Mutating a minibinder against a histidine kinase

The starting design is a 64-residue minibinder that lays a helix and the edge of a small sheet against its target, a histidine kinase from Thermodesulfobacteriota.

Target sequence, possibly a single domain: MDLFQLREQFSRDGILMCFNGPFSHSIIEEIGIAIRNHLAAENIARMAVQDVFAVYIEMTQNARNYLTRRDISPAEAGSATIVIARRDEFYSVTSGNVILNDDVEQLRTRIDHIKAQAPDELKKLIRQQLRAEVQPGAMGAGIGLMEMAKRASGRLEYSVRPVDGRHSFFTLTAHI

Starting design: RPRSFVADILRALYRYARRRGLDDDIEIYFDDDGTVLIIFPGGWFLYFRGSASDVEDFLRRLRR

The binder's third strand runs along target residues L16 to N20, joined by backbone hydrogen bonds. Its first helix rests on the target helix bearing I27, E30 and A34, while its other strands reach target L3 and R7. All structures and outcomes here are computed, and none has been tested experimentally. Each round mutates the parent sequence, meaning the best design so far.

What does W44K do, given that the binder's W44, on the third strand, rests on target G21 and P22?

Prediction: Binding is predicted to be far weaker, and the binder can no longer be placed reliably. A flexible, charged lysine probably cannot replace a broad ring against this target loop.

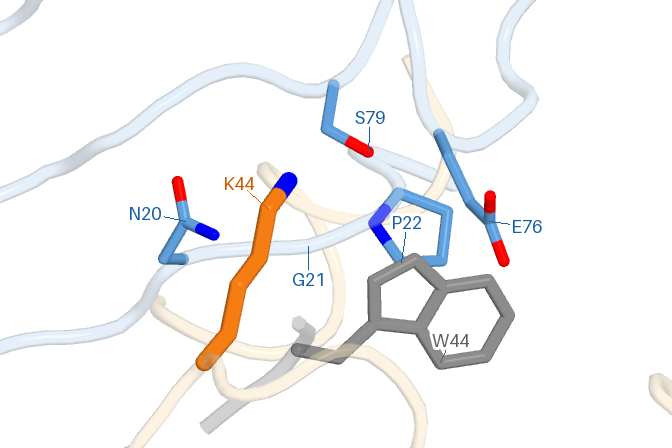
W44K laid onto the parent's pose, with the old side chain gray, the new one orange, and target residues including G21 and P22 blue. Here and below, any dashes link polar atoms that lie close in one sampled model; the text goes by what most predictions agree on, which may be fewer bonds.

The binder's F45 touches target F10, C18 and N20 and pairs with the backbone of N20. How does F45Y fare?

Prediction: Predicted binding is about the same, so the parent sequence stays. Tyrosine loses F10 but keeps the other contacts, suggesting that the shared ring matters more than the added hydroxyl.

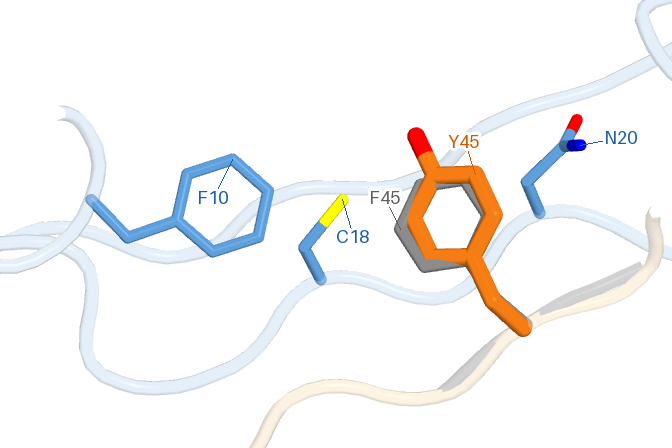
F45Y beside target F10, C18 and N20.

What if F45K puts a positive charge in place of that same ring?

Prediction: Modelled binding weakens sharply, with no dependable pose. Lysine likely suits the largely nonpolar patch at target F10 and C18 poorly.

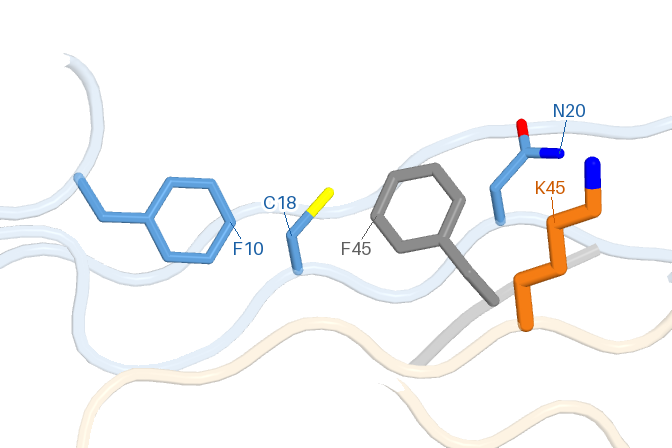
F45K with target F10, C18 and N20.

On the binder's first helix, D8 sits near the like charge of target E30. What follows from D8N?

Prediction: Predicted binding is essentially unchanged, and the mutation is not kept. The neutral asparagine touches E30, and nearby helix contacts shuffle. Any repulsion here appears to cost little.

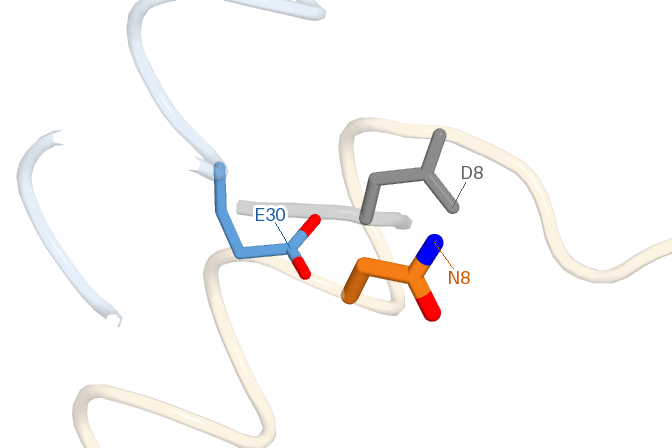
D8N next to target E30.

Further along that helix, Y16 lies against target P22, S24 and I27. What is the effect of Y16E?

Prediction: Predicted binding is far stronger, and Y16E enters the parent sequence. Glutamate keeps P22 and I27 but leaves S24. Other helix contacts shift too, with binder F5 trading target H38 for I33 and N37. Removing the bulky ring may let the helix settle differently, though the contacts do not clearly explain so large a gain.

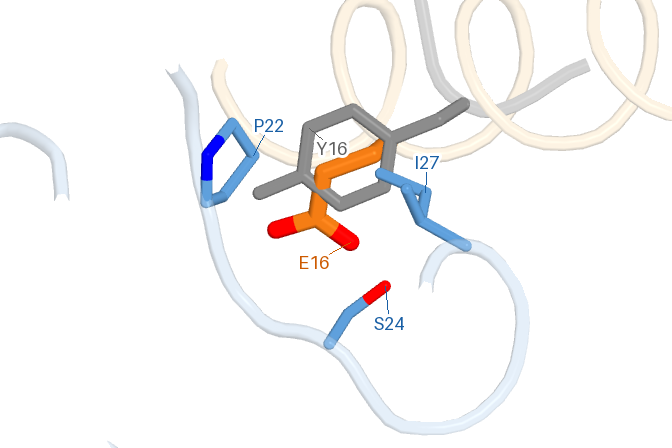
Y16E among target P22, S24 and I27.

The binder's Y47 meets target F10 and I15 and pairs with the backbone of C18. What happens with Y47T?

Prediction: The result is much weaker predicted binding. Threonine keeps the backbone bond and touches F10 and C18, but misses I15, while binder F48 loses target A34 and H38. Although threonine favors strands, it is probably too short to fill the ring's space.

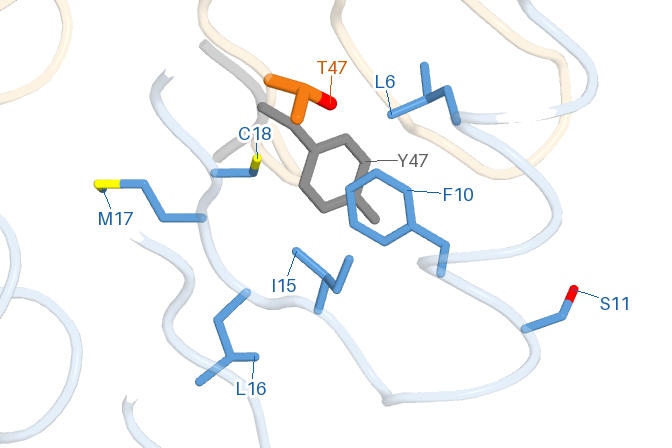
Y47T with target residues including F10, I15 and C18.

Next door, the binder's F48 spans target M17, A34 and H38. How does F48V compare?

Prediction: Binding is expected to be weaker. Valine only grazes target L16 and M17, and binder F5 loses target I33 and N37. The phenyl ring seems to bridge the target's strand and helix, a gap too wide for valine.

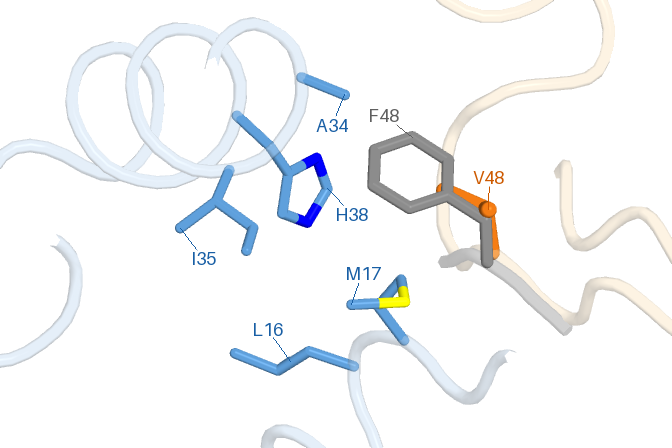
F48V near target M17, A34 and H38.

In the loop that follows, the binder's R49 touches target L16, pairs with its backbone and has a backbone hydrogen bond to target H38. What comes of R49V?

Prediction: Modelled binding is stronger, and R49V is carried forward with Y16E. Valine retains the L16 interactions without the H38 bond, and binder L37 gains contact with target L3. A compact hydrophobic group may suit the neighboring leucine better than a long, charged one.

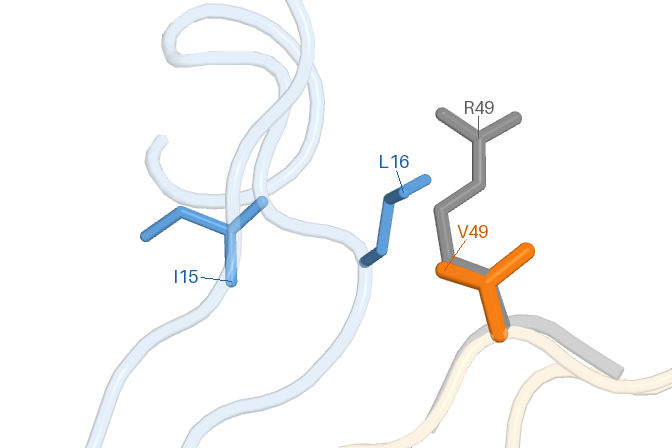
R49V beside target I15 and L16.

The binder's I9 presses on target E30 and I31, helix against helix. What does I9A change?

Prediction: Predicted binding strengthens, so I9A joins the parent sequence. Alanine still reaches both residues. Binder F30 gains a backbone hydrogen bond to target R7, binder L37 meets R7, and binder V49 meets target H38, while some contacts around target I27 disappear. A small, helix-favoring residue plausibly lets the whole binder seat better.

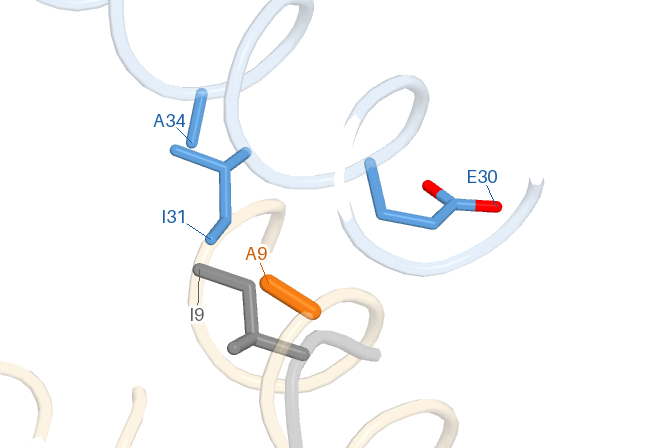
I9A facing target E30, I31 and A34.

The binder's F45 now rests on target C18 and N20. What about a negative charge there, F45E?

Prediction: Computed binding is far weaker, and the binder's placement becomes uncertain. With both charges costly and tyrosine tolerated, this site seems to prefer an uncharged ring.

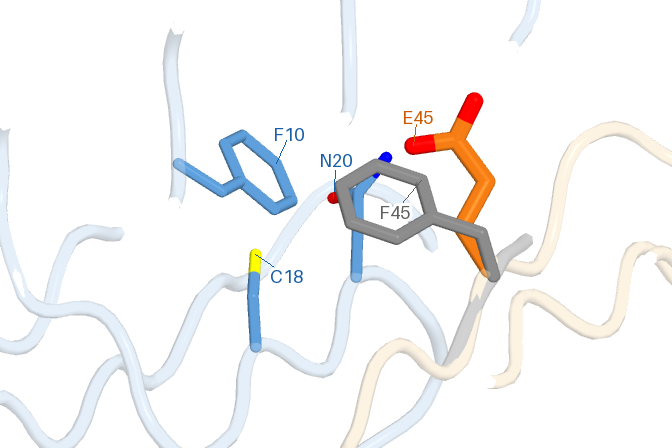
F45E with target F10, C18 and N20.

On the binder's first strand, Y29 lies against target L3 and R7. Where does Y29K lead?

Prediction: It gives weaker predicted binding. Lysine holds L3 but loses R7, and the bond from binder F30 to R7 goes too. A ring can lie along an arginine, whereas another positive charge may repel it.

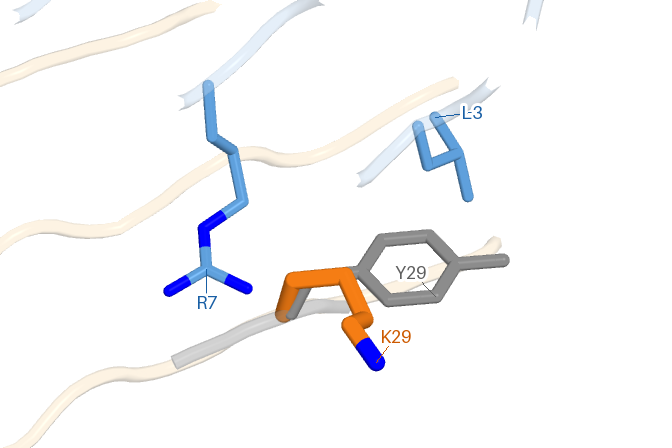
Y29K beside target L3 and R7.

Early in the binder's first helix, F5 covers target I33, A34 and N37. How does F5H turn out?

Prediction: Predicted binding holds about level, and F5 stays. Histidine touches I33 and A34 and hydrogen-bonds to target E30. That polar contact may offset lost packing, including that of binder F48 on target H38.

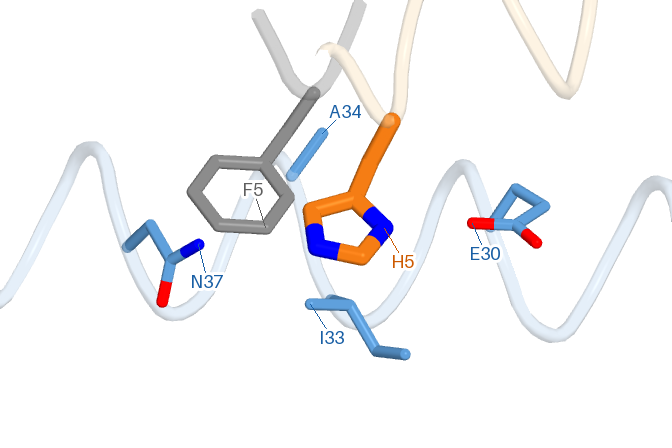
F5H among target E30, I33, A34 and N37.

The binder's L46, on the third strand, contacts target M17 and F19. What does L46I do?

Prediction: Modelled binding is weaker. Isoleucine keeps F19 but exchanges M17 for target I31, and binder F30 loses its bond to target R7. Since the two side chains are isomers, shape is the likely cause, with isoleucine branching closer to the backbone.

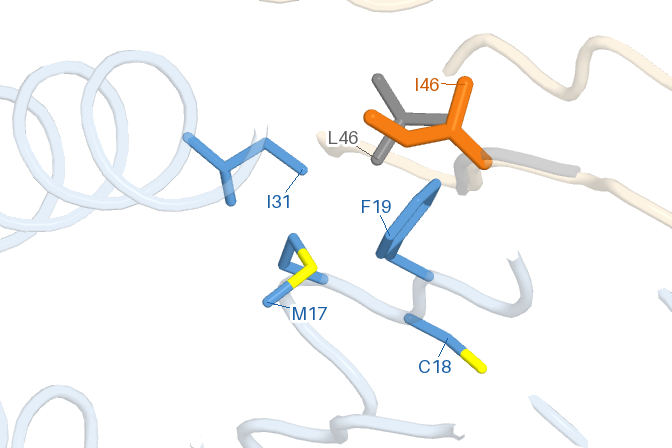
L46I with target M17, C18, F19 and I31.

What if F5D puts an acid where the binder's ring meets target I33, A34 and N37?

Prediction: There is little change in predicted binding, and the parent sequence stands. Aspartate touches I33 and A34 and hydrogen-bonds to N37. Like histidine, it suggests that polar contacts can stand in for hydrophobic bulk here.

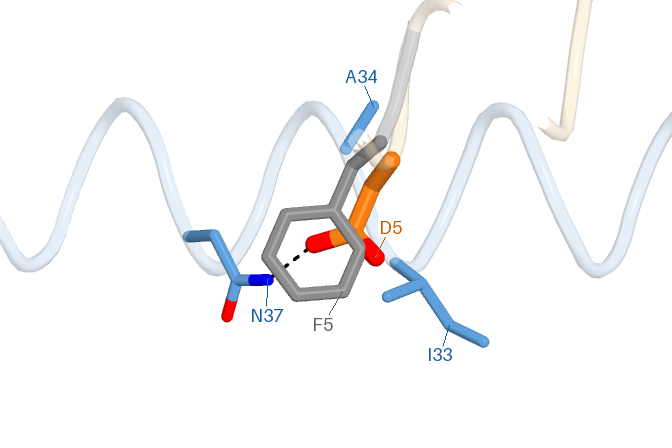
F5D near target I33, A34 and N37.

The binder's V6, on the first helix, only brushes target A34. What results from V6L?

Prediction: Predicted binding weakens. The longer leucine still hardly reaches A34; binder A12 gains target S26, and binder F30 loses its bond to target R7. The local contacts leave this result unexplained.

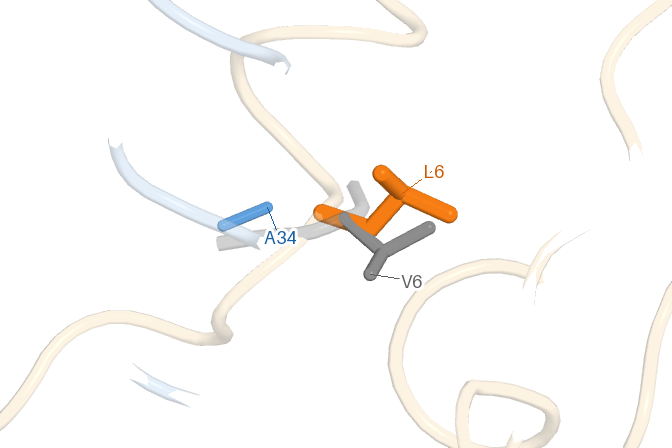
V6L next to target A34.

How does Y47L fare, placing leucine where the binder's tyrosine meets target F10 and I15?

Prediction: Binding is computed to be much weaker. Like threonine, leucine touches F10 and target C18 and keeps the backbone bond, but misses I15. Hydrophobicity alone seems insufficient without the ring's reach and flat shape.

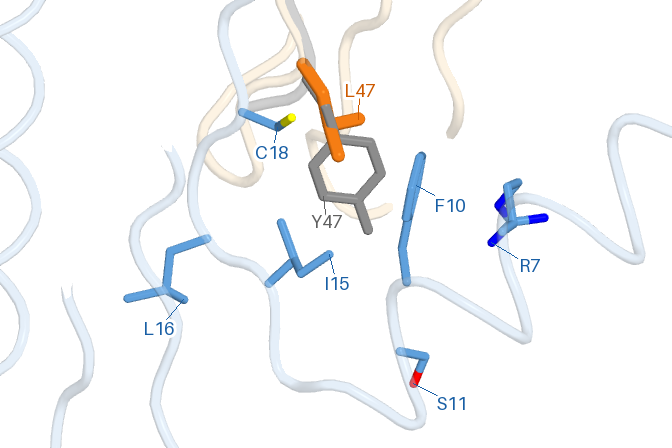
Y47L with target residues including F10, I15 and C18.

The binder's V49 touches target L16 and H38. What happens when V49T swaps a methyl for a hydroxyl?

Prediction: Predicted binding becomes far weaker. Threonine preserves the L16 interactions but loses H38, and binder F30 and L37 both lose target R7. As valine also outdoes arginine, a nonpolar side chain is probably what this spot prefers.

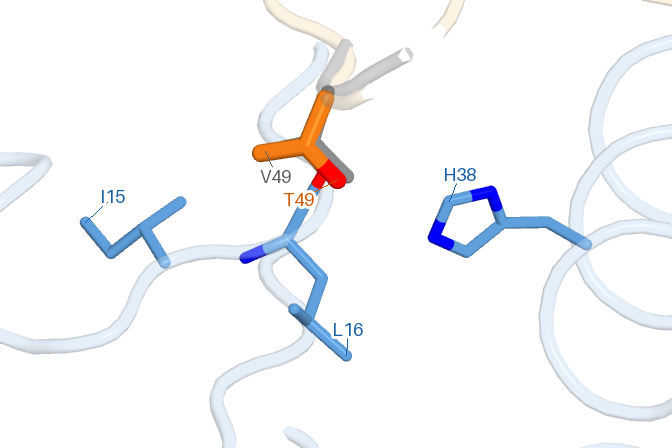
V49T beside target I15, L16 and H38.

The binder's W44 lies on target G21 and P22 and now also hydrogen-bonds to target S79. What is the effect of W44N?

Prediction: Much weaker binding is expected, and no trustworthy pose emerges. Asparagine can form hydrogen bonds but, like lysine, lacks the wide aromatic face that this target loop appears to need.

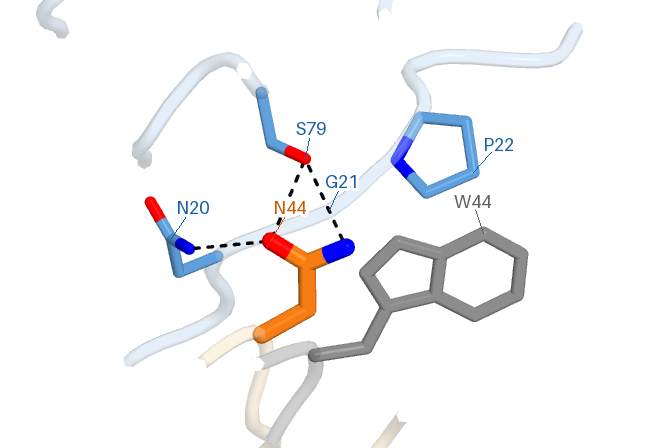
W44N with target N20, G21, P22 and S79.

The best design overall is I9A+Y16E+R49V, with a confidently modelled interface and far stronger predicted binding than the start.

Final design: RPRSFVADALRALYREARRRGLDDDIEIYFDDDGTVLIIFPGGWFLYFVGSASDVEDFLRRLRR

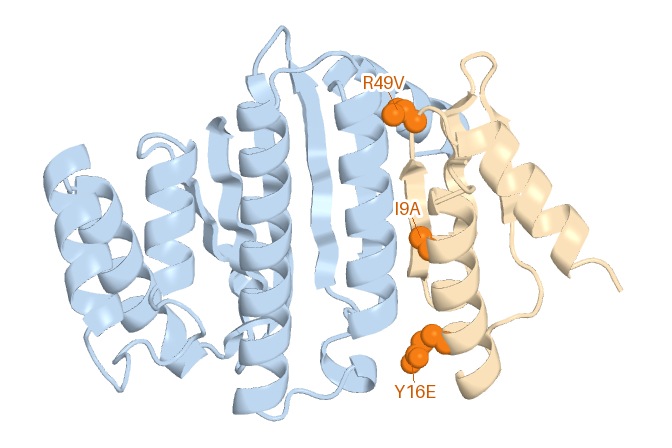
The final complex, with the target pale blue, the binder pale orange and the mutated side chains as orange spheres.

What does this target want from a binder? The predictions favor a strand that pairs with target L16, C18 and N20 and carries large, well-fitted side chains. On the binder, that means tryptophan at 44 over target G21 and P22, phenylalanine or tyrosine at 45, leucine at 46 against target M17 and F19, tyrosine at 47 reaching target F10 and I15, and phenylalanine at 48 between the target's strand and helix. Nonpolar valine is preferred at 49, and tyrosine at 29 suits target L3 and R7.

On the binder's helix, the predictions favor less bulk, with alanine at 9, glutamate at 16 and valine over leucine at 6. Position 5 accepts histidine or aspartate, and position 8 accepts asparagine. For predicted binding, the changes to avoid are replacing the rings at 44 or 45 with charged or small polar groups, shrinking 47 or 48, moving the branch at 46, making 49 polar, and placing lysine at 29 beside target R7.